Engineer: A tryptophan sits on a strand of our target, a DUF1795 domain-containing protein, in a site it shares with a phenylalanine and several arginines.

The target sequence is MVRFLLSLVPVLFCSTLLQAQAWQQFGVRQFGFTFDVPPGFVLAQRSDQGAAFQGENDAFLAVWGARLGNASFPAEIEHRMIEDEKVGWKLTYRRVTPRWASYSGIRNGQIRYVRAIAICNDRAALFTINYSRSEKVPYDPVVVRMVRSLKVEGC

The starting minibinder is MDELERRQRRVILRALKKHGFGPRERKRLGKRVLRRKYRDYKEHPEEYGSIIEFWLAFKSYLIEFIKKEKKKQ

This is the structural model for those sequences.
Amino acid sequence: MVRFLLSLVPVLFCSTLLQAQAWQQFGVRQFGFTFDVPPGFVLAQRSDQGAAFQGENDAFLAVWGARLGNASFPAEIEHRMIEDEKVGWKLTYRRVTPRWASYSGIRNGQIRYVRAIAICNDRAALFTINYSRSEKVPYDPVVVRMVRSLKVEGC
Amino acid sequence: MDELERRQRRVILRALKKHGFGPRERKRLGKRVLRRKYRDYKEHPEEYGSIIEFWLAFKSYLIEFIKKEKKKQ
């Protein structure tokens, strides 16, 4: 009886460690979208509206759903770009369409990359990832995969 | 609400420790960050949309706060 209990505990701990070492899919049911989380990002906060993850070297990732209210999707993203500029982000890349947007900027040695996709006519799914400018090269393919992974499950 | 505040306090203290602040400084600076940013959330929750957007704003503020404090060393 004691031997059976001891053998189960190590298996459970190993499973949690493996989860942290690979890409993992997450879903935000309230808003109906999914995304992939890179290895090395550990869950720090979760709610019905999204999740936030802590990475290495002060990197972090937030993924969430937002309601647009009376704003169009492009107008909402333009507002977010303005708010980021107000707090010191120098935007170096931006693309805004009716159904999706991406922008990125630099502040104090950090890069912020934002991706958003429209959900129906009244919501959006967004992620923001911040990482060191010195790590741009290894993060470029990470960002590409995250952009591809952000998918709406339906209206 | 107490759970969110405790969670944010842990985030602050870990970040300050990682950046080389001693125990007394972490307590003092941690109180200041928490009071400023958590109080802002409590008084104006509508400005954040969700707890995740608050977390994003909070984390972004914390990183800049630490950089400013390290410049004073």

How do they meet?

Analyst: Mainly through the binder's third helix, which lies across target Trp64 and Phe60. All structures and outcomes here are computed, not measured. Each round starts from the parent sequence, the best so far, which only a better variant replaces.

Engineer: What do W55Y and L56F do in that helix?

Analyst: Computed binding goes down sharply. Tyrosine keeps tryptophan's packing against target Ala44, Gln45 and Ala52 but loses Phe60, while phenylalanine trades target Trp64 for Arg112 and Asn130. Either lost aromatic contact could matter.

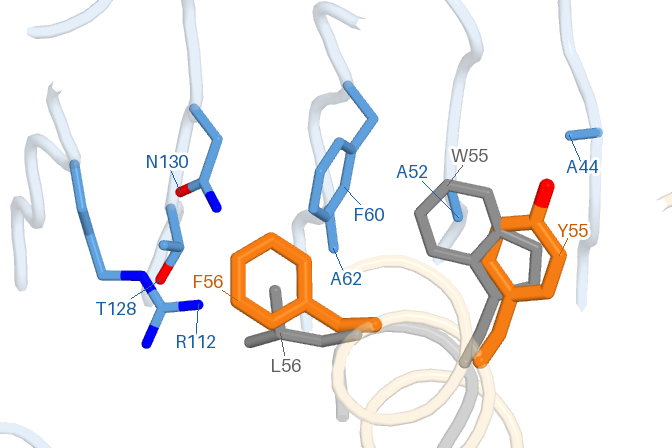
W55Y and L56F near target Ala52, Phe60 and Arg112, with old side chains gray, new ones orange and target residues blue. Only one of the repeated predictions is pictured each time, with dashes for its possible hydrogen bonds; a bond that most other predictions lack is treated as absent in the text.

Engineer: And L4S, in helix 1, with E53N?

Analyst: The modelled interface deteriorates badly, leaving no reliable pose. Binder Leu4 only grazes the target, so the likelier cause is losing Glu53, which hydrogen-bonds to target Trp64 and pairs with Arg80. Asparagine lacks the charge for that salt bridge.

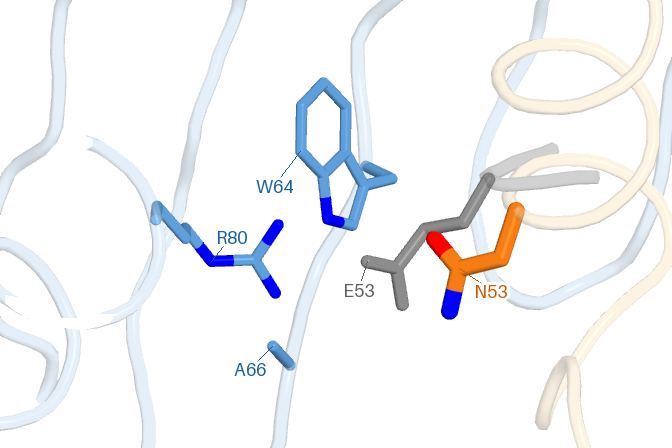
E53N beside target Trp64 and Arg80.

Engineer: What about L56D with S60Q?

Analyst: This is expected to be a far weaker binder, and it cannot be placed confidently. Binder Leu56 normally nestles among target Phe60, Ala62, Trp64 and Thr128, where burying a charge is probably costly. Binder Ser60's hydrogen bonds are also at stake.

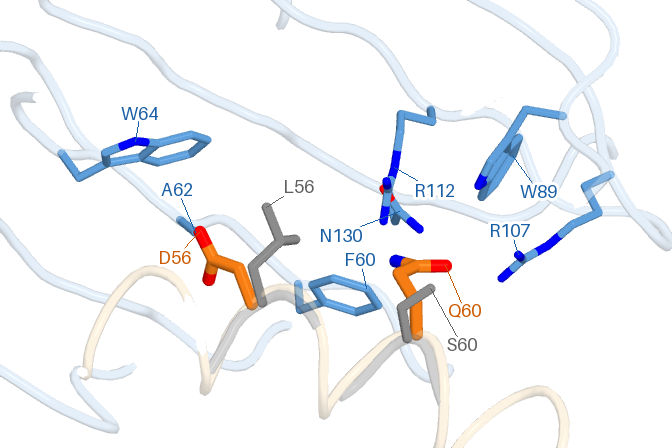
L56D and S60Q laid onto the earlier pose, near target Phe60, Trp64 and Arg112.

Engineer: How do A57L and S60E fare?

Analyst: Computed binding goes down steeply. Glutamate turns serine's hydrogen bonds to target Arg107 and Arg112 into salt bridges, but binder Leu56 loses target Ala62 and Trp64. Charge pairing may not repay that lost packing. Binder position 57 makes no steady contact either way.

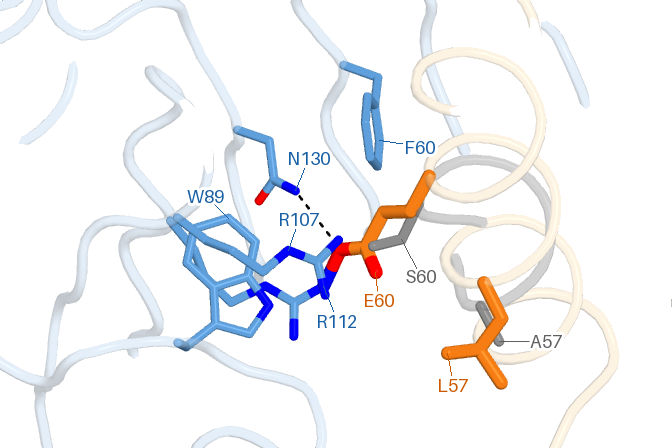
A57L and S60E with target Arg107, Arg112 and Asn130.

Engineer: Next, R7N and W55V?

Analyst: Expect a weaker binder. Asparagine gains a hydrogen bond to target Gln45, but valine, much smaller than tryptophan, loses target Ala44, Ala52 and Phe60, which probably outweighs it.

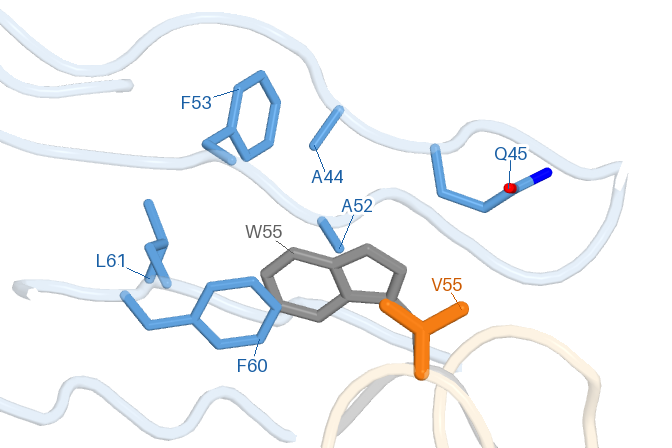
W55V against target Ala44, Gln45, Ala52 and Phe60.

Engineer: What happens with E53D and W55F?

Analyst: The modelled interface deteriorates severely, and no dependable pose emerges. Both changes keep the chemical class but shrink the side chain, suggesting that reach matters at one or both positions.

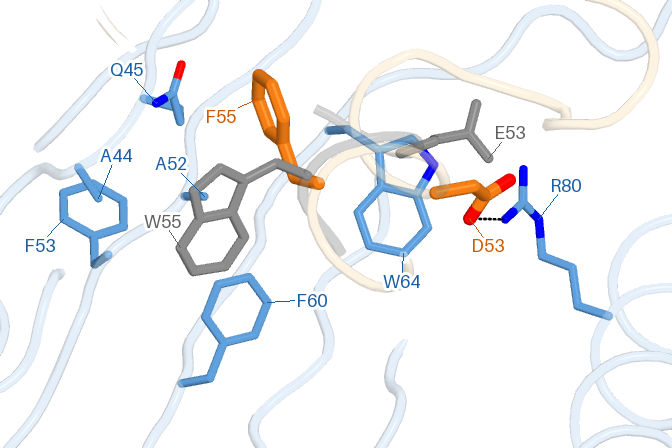
E53D and W55F with target Phe60, Trp64 and Arg80.

Engineer: And S60Y with K67N?

Analyst: Computed binding goes far down. Tyrosine meets target Trp89 but gives up serine's hydrogen bonds to the arginines, and asparagine drops lysine's bond to the backbone of target Asn108. Either loss could be responsible.

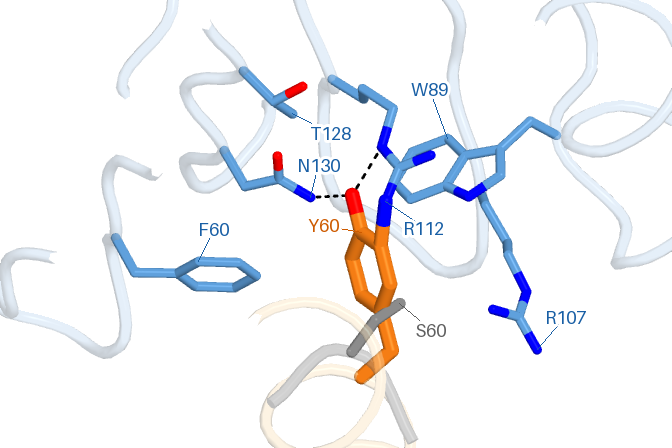
S60Y among target Trp89, Arg107 and Arg112.

Engineer: What about S60M with E64D?

Analyst: The modelled interface improves, and this becomes the parent sequence. Methionine replaces serine's hydrogen bonds with packing against target Val87, Trp89 and Arg107, a patch that plausibly suits a flexible, nonpolar chain. Aspartate packs less than glutamate but keeps the salt bridge to target Arg107 and hydrogen bond to Asn108. Elsewhere, binder Arg7 and Trp55 gain hydrogen bonds. Neither change can be credited alone.

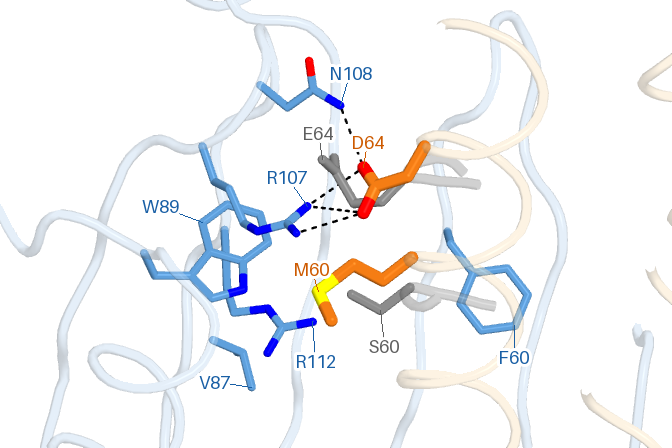
S60M and E64D near target Val87, Trp89, Arg107 and Asn108.

Engineer: From there, E53D and M60A?

Analyst: A much weaker binder is expected. Aspartate still pairs with target Arg80 but loses Trp64, while alanine loses target Val87 and Trp89 and only brushes Arg107. Both may be too short.

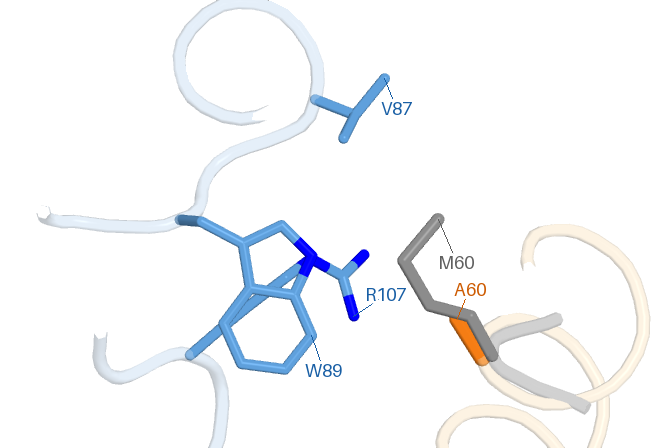
M60A facing target Val87, Trp89 and Arg107.

Engineer: How about W55H and D64Q?

Analyst: Computed binding goes down heavily, with no trustworthy pose. Histidine offers less packing surface than tryptophan, and neutral glutamine cannot form a salt bridge with target Arg107, so both may contribute.

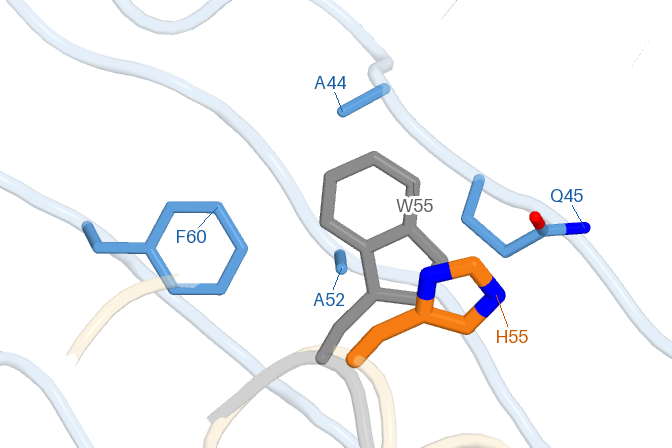
W55H laid onto the earlier pose, by target Ala44, Gln45, Ala52 and Phe60.

Engineer: And R7K with the loop change S50A?

Analyst: The modelled interface deteriorates greatly. Lysine loses arginine's hydrogen bond to the backbone of target Ala44, and binder position 50 has no steady contact before or after. The contacts hardly explain so large a drop.

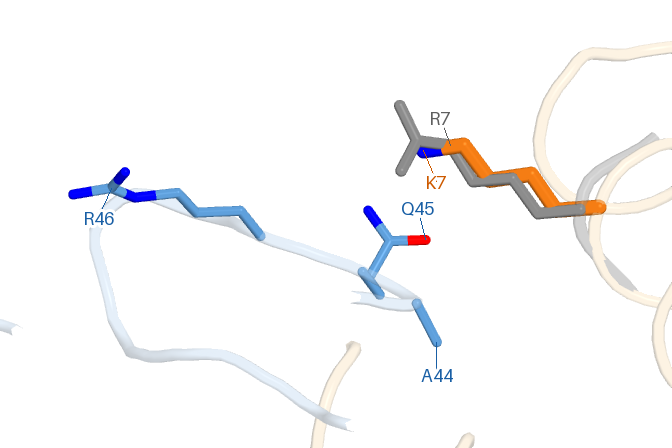
R7K beside target Ala44 and Gln45.

Engineer: What do I52E and L56V give?

Analyst: A far weaker binder is expected, in a shifted pose. Binder Ile52 covers target Gln45, Gly50, Ala51, Ala62 and Trp64; glutamate keeps only Trp64, which the shorter valine merely skims. This largely nonpolar surface seems ill suited to added charge or reduced bulk.

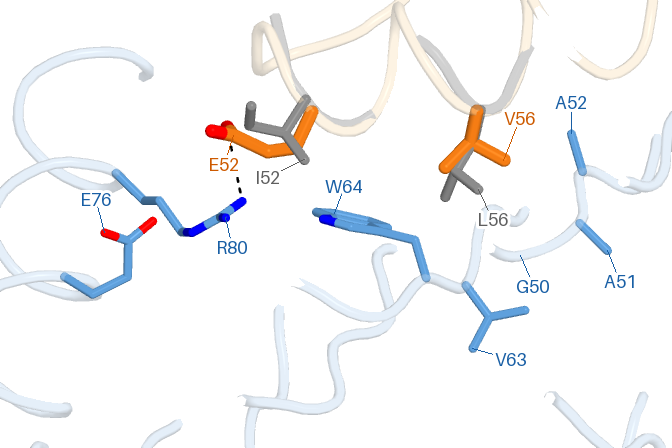
I52E and L56V near target Gly50, Ala51 and Trp64, with the old binder laid onto the new pose.

Engineer: What about K59N and I63V?

Analyst: Computed binding goes up, and both changes enter the parent sequence. Asparagine preserves lysine's hydrogen bond to target Gln54 and its packing against Phe60. Valine keeps target Asp58 and adds Gln110, while binder Val11 now meets target Gln54. Smaller side chains may let the helices settle closer.

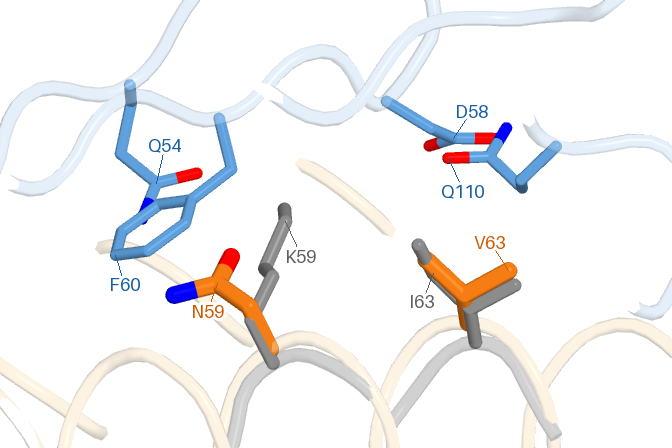
K59N and I63V with target Gln54, Asp58, Phe60 and Gln110.

Engineer: Then K18Q in helix 1 and D40E in helix 2?

Analyst: Computed binding is about level, so the parent sequence stays. Glutamine adds a hydrogen bond to target Glu56, where lysine has no steady partner, and binder position 40 stays out of contact. Helix 1 gains bonds to target Gln54 as binder Asn59 loses its own, perhaps an even trade.

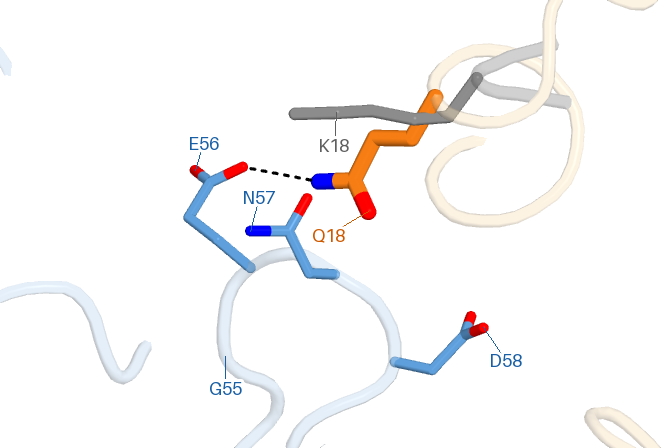
K18Q near target Glu56 and Asp58.

Engineer: How do L4E and P23K do?

Analyst: The modelled interface deteriorates. Glutamate hydrogen-bonds to target Gln45, which leucine only grazes, but binder Arg7 loses its backbone bond, and binder Val11 and Ile51 lose packing, possibly a greater cost. Neither residue at binder position 23 steadily touches the target.

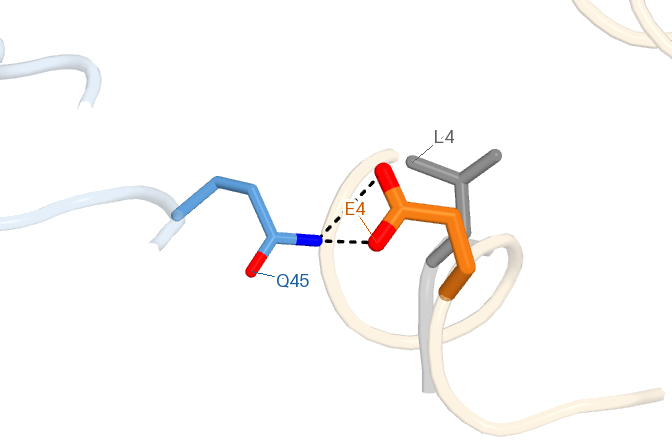
L4E beside target Gln45.

Engineer: And K18Q with N59L?

Analyst: Computed binding holds roughly steady, and neither is kept. Glutamine makes only glancing contact. Leucine retains target Phe60 but cannot hydrogen-bond to Gln54; new bonds to that residue from binder Val11 and Arg14 may compensate.

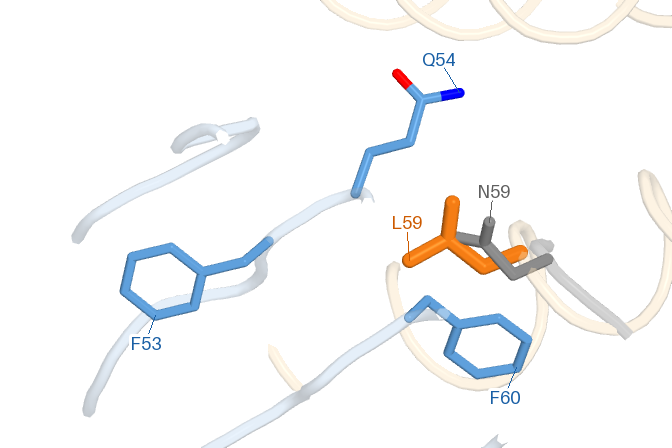
N59L near target Gln54 and Phe60.

Engineer: What if N59L comes with M60Q?

Analyst: The modelled interface is about as good, leaving the parent sequence in place. Leucine again keeps target Phe60. Glutamine swaps methionine's packing for contact with target Phe60 and hydrogen bonds to Gln110, Arg112 and Asn130, so this position apparently accepts a polar solution too.

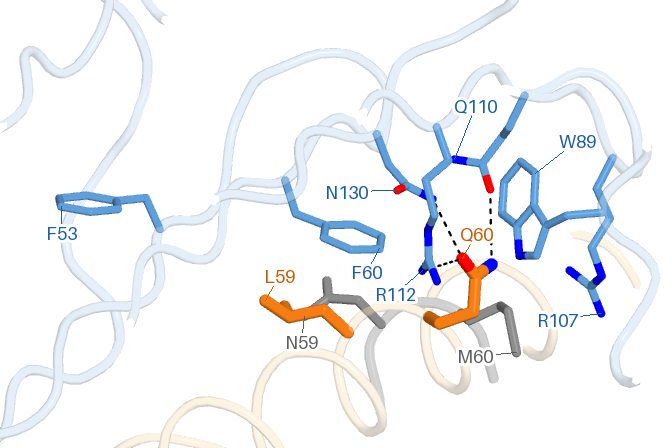
N59L and M60Q with target Phe60, Gln110, Arg112 and Asn130.

Engineer: And I51N with K67N?

Analyst: Computed binding goes down a long way. Binder position 51 loses its packing against target Gln45, and binder Trp55 its hydrogen bond there. At the helix's other end, asparagine loses lysine's hold on target Asn108, presumably for lack of reach.

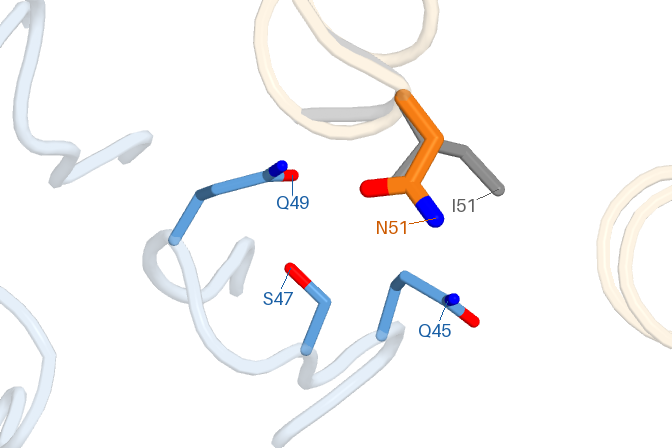
I51N by target Gln45, Ser47 and Gln49.

Engineer: Which design is best overall?

Analyst: The one carrying K59N, S60M, I63V and E64D, expected to be a far stronger binder than the start, with a confidently modelled interface.

Its sequence is MDELERRQRRVILRALKKHGFGPRERKRLGKRVLRRKYRDYKEHPEEYGSIIEFWLAFNMYLVDFIKKEKKKQ

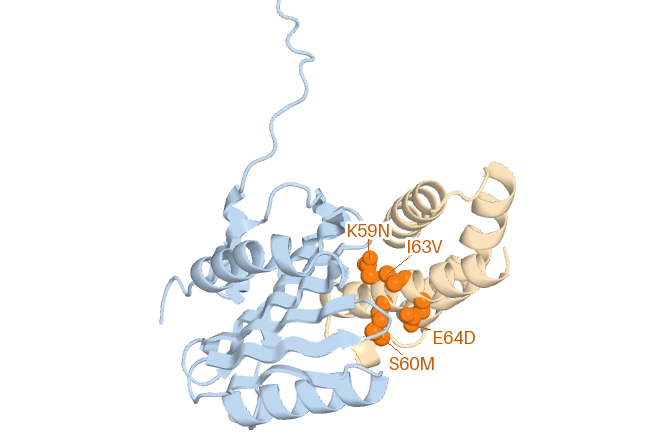
The whole final complex, target pale blue and binder pale orange, with side chains that differ from the start as orange spheres.

Engineer: So what does this target want from a binder?

Analyst: The predictions favor a helix with a nonpolar center: binder Ile51, Ile52, Trp55 and Leu56 spread over target Gln45, Phe60 and Trp64. Around it they favor binder Glu53 reaching both target Trp64 and Arg80, an acid at 64 for target Arg107, Lys67 for target Asn108, and Arg7 for the target's Ala44 backbone. Binder position 60 suits methionine or glutamine, 59 asparagine or leucine, and 63 valine.

They disfavor shrinking binder Trp55, Glu53 or Lys67, putting acids at 52 or 56, and glutamate, tyrosine or alanine at 60. Because the changes come in pairs, each single-position preference remains an inference.